# Side-chain changes in a nanobody designed against a bacterial DUF2958 domain-containing protein

Target, the DUF2958 domain-containing protein: MKMLLDEQRAQLVRNHENNYEYEDYTPVVKLFVCVGGNATWLLTELDPDSNIAFGLCDLGLGFPEVGSVDLTELEEAMGWRLERDRHWTATQTLSEYASAARAARMIVA

Starting nanobody (VHH, 123 residues): AVQLQASGGGFVQPGGSLRLSCAASGFTDIITAMGWFRQAPGKEREFVSAINWRDDSTYYADSVKGRFTISRDNSKNTVYLQMNSLRAEDTATYYCAATVQLEDRRIYLLLYWGQGTQVTVSS

Structure prediction before any mutation:
Amino acid sequence: MKMLLDEQRAQLVRNHENNYEYEDYTPVVKLFVCVGGNATWLLTELDPDSNIAFGLCDLGLGFPEVGSVDLTELEEAMGWRLERDRHWTATQTLSEYASAARAARMIVA
Amino acid sequence: AVQLQASGGGFVQPGGSLRLSCAASGFTDIITAMGWFRQAPGKEREFVSAINWRDDSTYYADSVKGRFTISRDNSKNTVYLQMNSLRAEDTATYYCAATVQLEDRRIYLLLYWGQGTQVTVSS
């Protein structure tokens, strides 16, 4: 199963390649784990060489943070538990989601 | 690669106490948070507690608040979970987790999981 649709991956990579100025993108995709934890990632960029993504990370510890996640390690660690939210579309920029998440101590999306 | 070594599990009677520890090693990165999850047979893994490494703020699941205390030793990159007033429903495999920041012009937060340690509260 694909963690990212081809279109989503292409957009994440374009954001990475075009973001030498650290633009505040609207997230492209939401990944989550609902079995064995409550983790959520709202991703805006992907480095195709390292497979490291960038976005808002809520690892279920109550401290959501903007940062990076290694998608290879994530898939290896979570396996079938890692899911893509097929019905989700971002309505805010990454910084807006981050502000709301810090206030709530979890991603609100 | 970061390695997390959890220990301190065992058998205890209801009302008893245990102290779990989780040591992080094998890295040059900065820990940003550490915490604990647990999973009982037939149940979903659930959050227990976490501590923010930068400001020492703590967070607890409602089911353990008042009974469990999370703390840390920055000099050893170690987090502790003092579990008091243990109940049968606390029986689970306890997993520690850590987030770290890698040195880079773009800051990383990476999730690492330790192996579990079994806590059994006899009934």

The site spans loops and strands of the target. In the starting model, binder F37, F47, A50 and T99 surround target L61, binder A33 and N52 meet target F63, and CDR3 reaches target strand residues E45, I52, E65 and S68.

Numbering is sequential along each chain and follows no antibody scheme. Residues belong to the binder unless labelled as the target's. All structures and effects come from computation, not from experiment. Each mutant is built on and compared with the baseline, the best design so far.

## S57D

S57 in CDR2 only grazes target F63 and R105. Against the starting design, the S57D mutant is predicted to bind far more tightly, and it becomes the baseline.

D57 rests on target F63 and forms a salt bridge with target R105, which also gains a hydrogen bond from the T58 backbone. A50 and Y59 settle against target F63. The new charge pair probably anchors CDR2 and helps its neighbours pack.

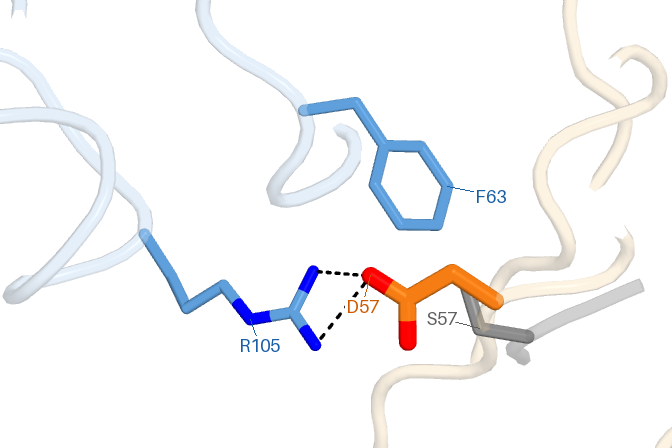
S57D with target F63 and R105, showing the old side chain in gray, the new one in orange and target residues in blue. In every panel, a dashed line is a polar contact in that particular model; the description keeps to bonds found in a majority of the models.

## R105M+L110Y

In CDR3, binder R105 has no lasting contact, and L110 brushes target L59 and L74. Modelled against the target, R105M+L110Y shows a loss in affinity and is set aside.

M105 lies against target I52 and D70. Y110 contacts target G37, N38, L59 and L61 and hydrogen-bonds to the backbone of those loops, while T58 loses its bond to target R105. The added contacts leave the decline largely unexplained.

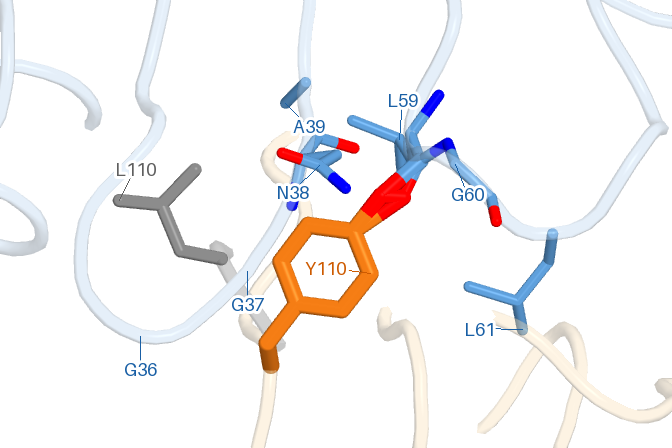
L110Y near target G37, N38 and L59 to L61, with the old binder overlaid on the new pose.

## I107G+Y108Q

Two CDR3 residues change: I107 lightly touches target S68, and Y108 now only skims target S68 and V69. The predicted outcome for binding is a large improvement, and both changes are carried forward.

The backbones of G107, Q108 and L109 hydrogen-bond to target S68. R106 regains its original salt bridge with target E45 and leans on target F54, although Y59 leaves target F63. Less bulk and a flexible glycine may let the loop lie closer to the strand, but neither change is tested alone.

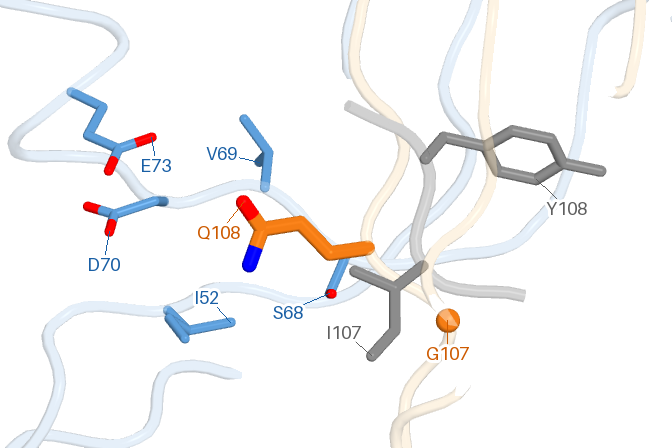
I107G+Y108Q near target I52, S68, V69 and D70, with the old binder overlaid on the new pose.

## R105Y+R106D

Binder R105 lacks a stable partner, whereas R106 engages target E45, F54 and the S68 backbone. Relative to the baseline, R105Y+R106D is predicted to bind far more weakly and is dropped.

Y105 also finds no partner. D106 meets target I52 and S68 but loses target E45 and F54, and G107 loses its strand hydrogen bond. A likely cause is the charge reversal, which puts a carboxylate near target E45.

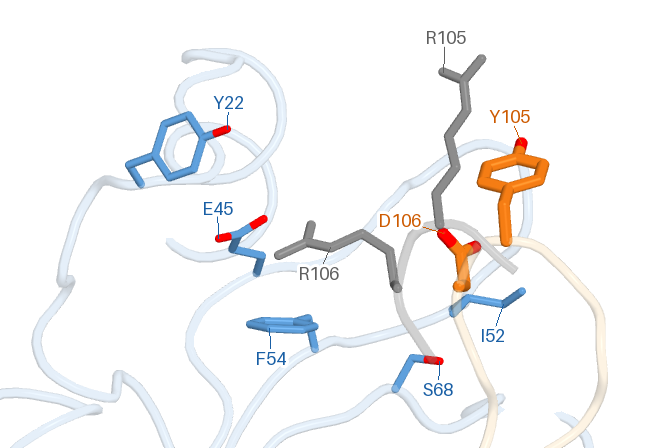
R105Y+R106D with target Y22, E45, I52, F54 and S68.

## Q101R+R106P

Q101 in CDR3 hydrogen-bonds to the target V66 backbone, and R106 holds target E45, F54 and S68. Q101R+R106P gives a large loss in computed affinity, so the baseline stands.

R101 keeps the backbone bond and adds a salt bridge with target E65. P106 merely grazes target S68, and Q108 loses its bond there. Proline lacks both a charge and a backbone NH, which plausibly outweighs anything R101 offers.

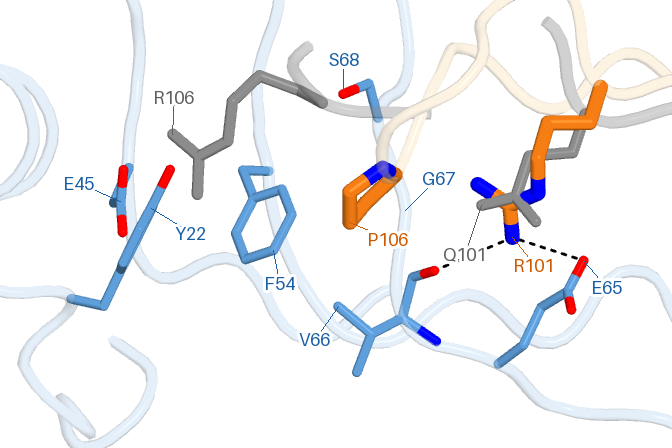
Q101R+R106P with target E45, F54 and E65 to S68.

## M34E

M34 in CDR1, in marginal contact with target L61, becomes glutamate. Predicted binding is essentially unchanged, and M34 stays.

E34 is equally peripheral. This position usually faces the nanobody core, so the result need not mean that the fold tolerates a charge there.

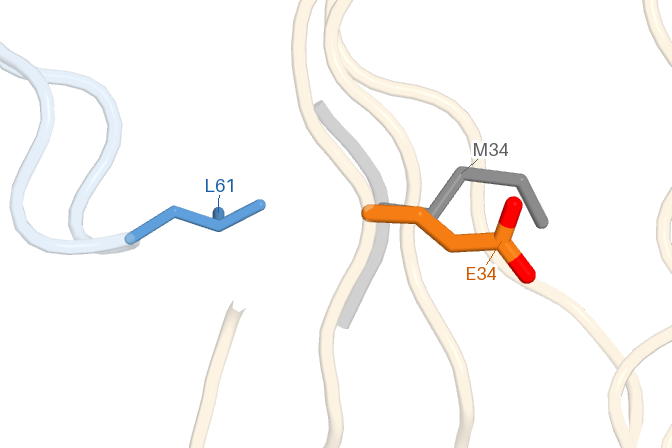
M34E with target L61.

## Q101K+R105Y

Q101 bonds to the target V66 backbone, while binder R105 makes no consistent contact. Q101K+R105Y is predicted to bind more tightly than the baseline and replaces it.

K101 retains the bond and adds a salt bridge with target E65. Y105 sits against target I52, and its backbone bonds to target S68 as that of R106 lets go. L109 gains target G67, while A50 leaves target F63. Both the charge pair and the aromatic packing may help, though their shares cannot be separated.

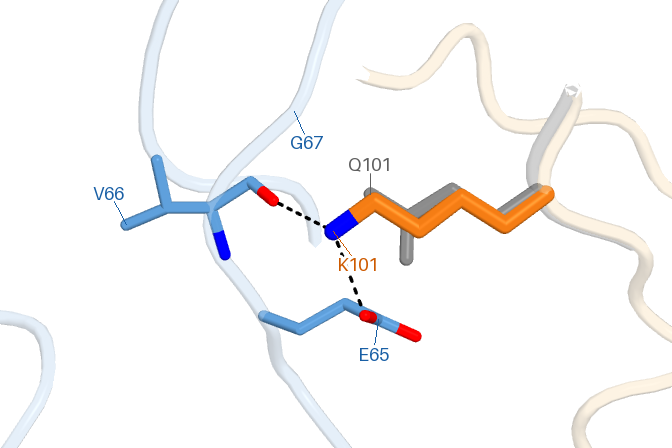
Q101K with target E65, V66 and G67.

## R54H+R106I

R54 in CDR2 forms a salt bridge with target E65, and R106 pairs with target E45 while lying on target F54. In the model, R54H+R106I shows a large loss in affinity and is not kept.

H54 has no stable contact. I106 meets target I52 and bonds to target S68, which Y105 and Q108 release. Removing positive partners from both target glutamates is the probable cost.

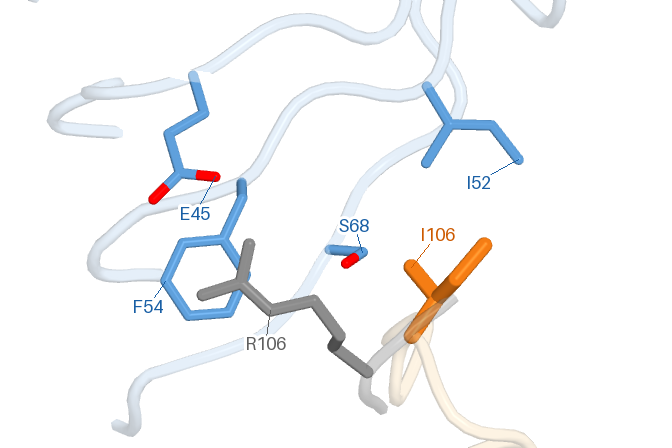
R106I with target E45, I52, F54 and S68.

## T99L+Y105L

Leucine replaces both T99, which rests on target L59 and L61, and Y105, which contacts target I52 and S68. The predicted outcome is a decline in binding, and the baseline is retained.

L99 keeps only target L59, L105 just brushes target V66, and L109 leaves target G67. Despite some gains elsewhere, the result suggests that fit matters more here than hydrophobicity alone.

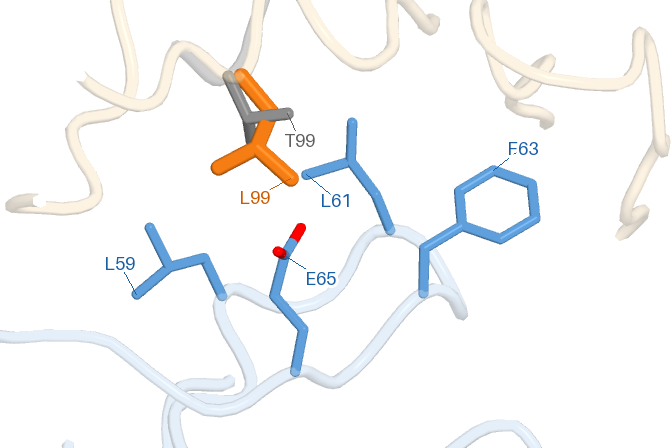
T99L with target L59, L61, F63 and E65.

## R54I+L110G

R54 pairs with target E65, and L110 sits at the edge of target L59. Compared with the baseline, R54I+L110G is expected to bind more weakly and is discarded.

I54 loses hold of the target, while G110 stays marginal. The missing salt bridge is the simplest explanation, although glycine could also loosen CDR3.

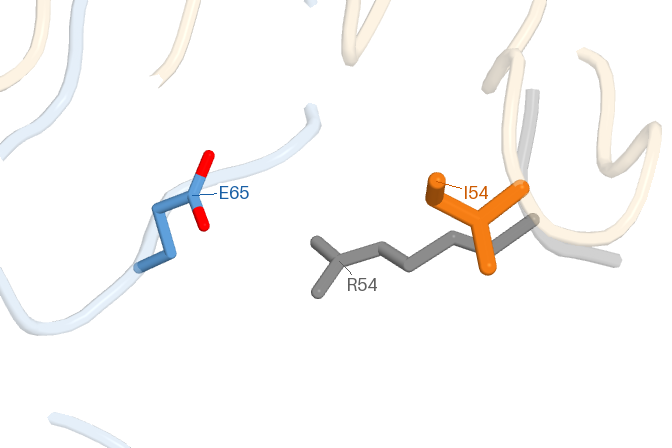
R54I with target E65.

## Y59W+D104S

Y59 in CDR2 lies against target G62 and R105, and D104 in CDR3 scarcely reaches target S68. Y59W+D104S shows no clear change in computed affinity and is not adopted.

W59 keeps target R105 but loses target G62, and S104 remains peripheral. R45 picks up target G36, and R106 picks up target Y22. These packing differences may simply cancel.

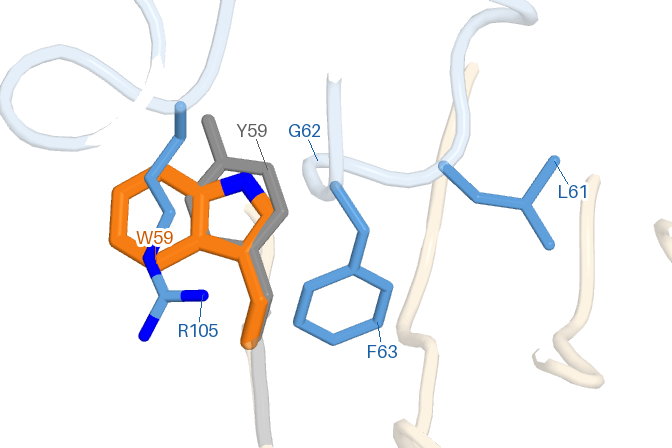
Y59W with target L61, G62, F63 and R105.

## G35L+D57Y

The changes fall on G35 in CDR1, which grazes target L61, and D57, which engages target F63 and R105. Predicted binding declines sharply, and neither change is kept.

The pose shifts. L35 still only grazes target L61, and Y57 hardly reaches target R105. F37 and A50 come off target L61 and T58 loses its hydrogen bond, although Y59 moves onto target L61 and D55 pairs with target R105. Loss of the aspartate anchor, crowding by L35, or both could displace the binder.

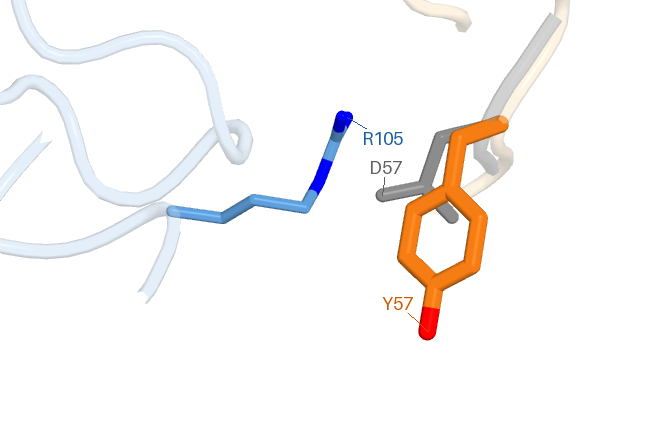
D57Y with target R105, the old binder overlaid on the new pose.

## M34H+R106M

M34 has slight contact with target L61, and R106 engages target E45 and F54. M34H+R106M is predicted to bind less tightly than the baseline, which remains in place.

H34 stays peripheral. M106 bonds to target S68 through its backbone and contacts target I52, which Y105 leaves. Methionine is long and flexible but uncharged, pointing to the lost salt bridge as a likely cause.

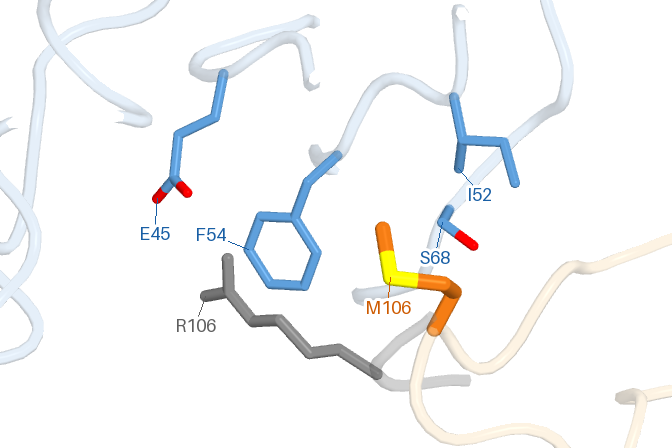
R106M with target E45, I52, F54 and S68.

## I51W+R106M

I51 in CDR2 skims target F63, while R106 holds target E45 and F54. I51W+R106M shows a loss in modelled affinity and is set aside.

W51 adds no contact, and M106 again trades the arginine's partners for target I52 and S68. Y105 loses both of these, and K101 loses its bond to target V66. A similar decline with a different companion change implicates R106M.

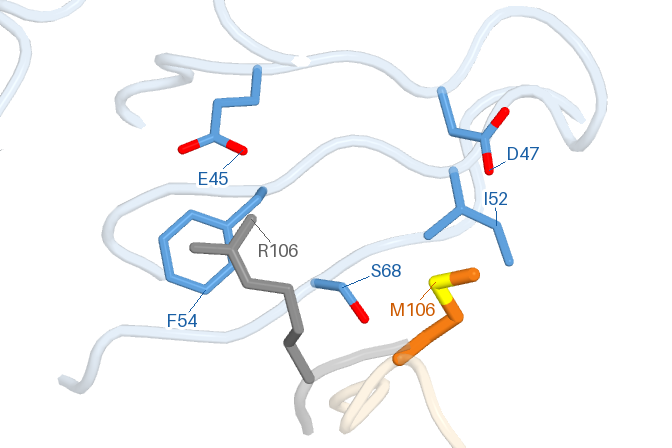
R106M with target E45, D47, I52, F54 and S68.

## Y105K+R106S

Adjacent residues change: Y105, on target I52 and S68, and R106, on target E45 and F54. The computed result is weaker binding, so the baseline holds.

K105 finds no lasting partner, and S106 offers only a backbone bond to target S68. Q108 gains target D70, but K101 releases target V66. A positive charge one position earlier apparently cannot stand in for R106.

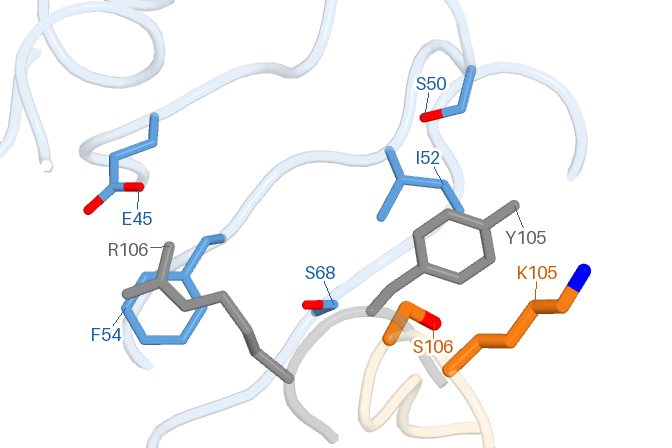
Y105K+R106S with target E45, S50, I52, F54 and S68.

## M34T+Y59W

M34 brushes target L61, and Y59 rests on target G62 and R105. M34T+Y59W and the baseline are predicted to bind about equally, and the baseline is kept.

T34 remains marginal, and W59 again retains only target R105. Either aromatic ring seems adequate against that arginine.

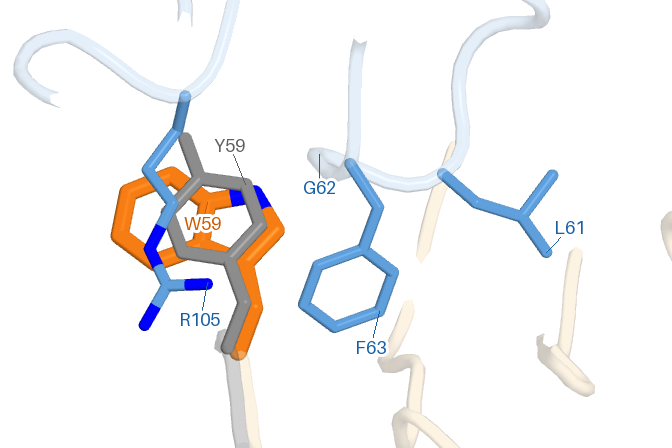
Y59W beside target L61, G62, F63 and R105.

## R106P+Q108L

R106 contacts target E45 and F54, and the Q108 backbone bonds to target S68. R106P+Q108L brings a large loss in predicted affinity and is dropped.

P106 scarcely meets target S68, and L108 exchanges its hydrogen bond for packing against target V69 and D70. Y105 disengages, and K101 loses target V66. Both proline mutants fare very poorly, suggesting that proline distorts the loop besides removing the charge.

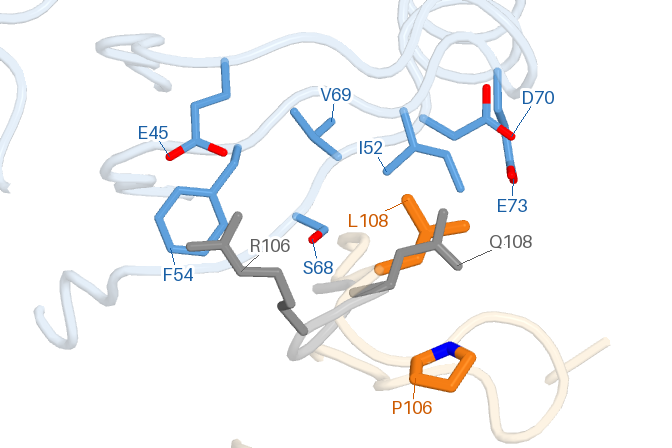
R106P+Q108L with target E45, F54, S68, V69 and D70.

## R106H

R106, the partner of target E45 and F54, is changed alone to histidine. The predicted outcome is a decline in binding, and arginine stays.

H106 contacts target I52 and S68 instead, Y105 loses both, and Q108 loses its backbone bond. This mutant isolates the value of R106. Histidine, shorter and mostly neutral, probably cannot sustain the salt bridge that positions the loop.

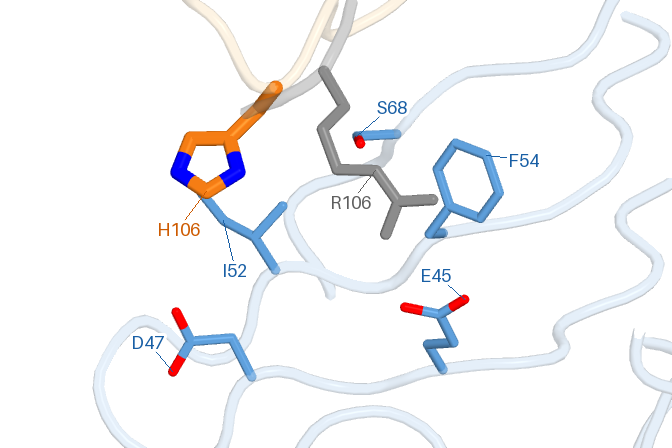
R106H with target E45, D47, I52, F54 and S68.

## The resulting design and what the target favors

The best design overall is S57D+Q101K+R105Y+I107G+Y108Q. It is predicted to bind far more tightly than the starting nanobody, and its interface is modelled with confidence.

Final sequence: AVQLQASGGGFVQPGGSLRLSCAASGFTDIITAMGWFRQAPGKEREFVSAINWRDDDTYYADSVKGRFTISRDNSKNTVYLQMNSLRAEDTATYYCAATVKLEDYRGQLLLYWGQGTQVTVSS

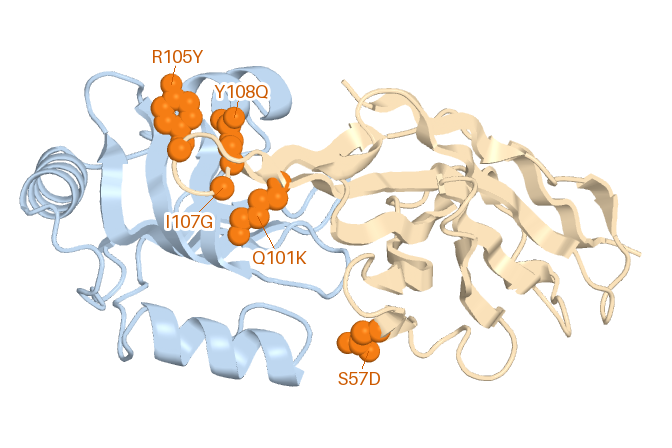
The whole final complex, with the target in pale blue, the binder in pale orange and side chains that differ from the start as orange spheres.

The predictions favor matched charges around a hydrophobic centre. F37, F47, A50 and T99 enclose target L61, while A33, N52 and D57 cover target F63. The best-supported choices, each tested alone, are aspartate at 57 facing target R105 and arginine at 106 reaching target E45 and F54. Positive side chains at 54 and 101 suit target E65, and tyrosine at 105 suits target I52, though this evidence comes from paired changes.

The models also favor a CDR3 backbone that hydrogen-bonds to target S68, as it does with G107 and Q108, while L109 packs against the strands. Position 59 accepts tyrosine or tryptophan, and the changes tried at 34 offer nothing.

The predictions argue against replacing R106, especially with proline or aspartate, and against removing the charge at 54 or 57. More tentatively, they disfavor added bulk at 35 and 99. Extra contacts elsewhere do not make up for a lost salt bridge in any of these mutants.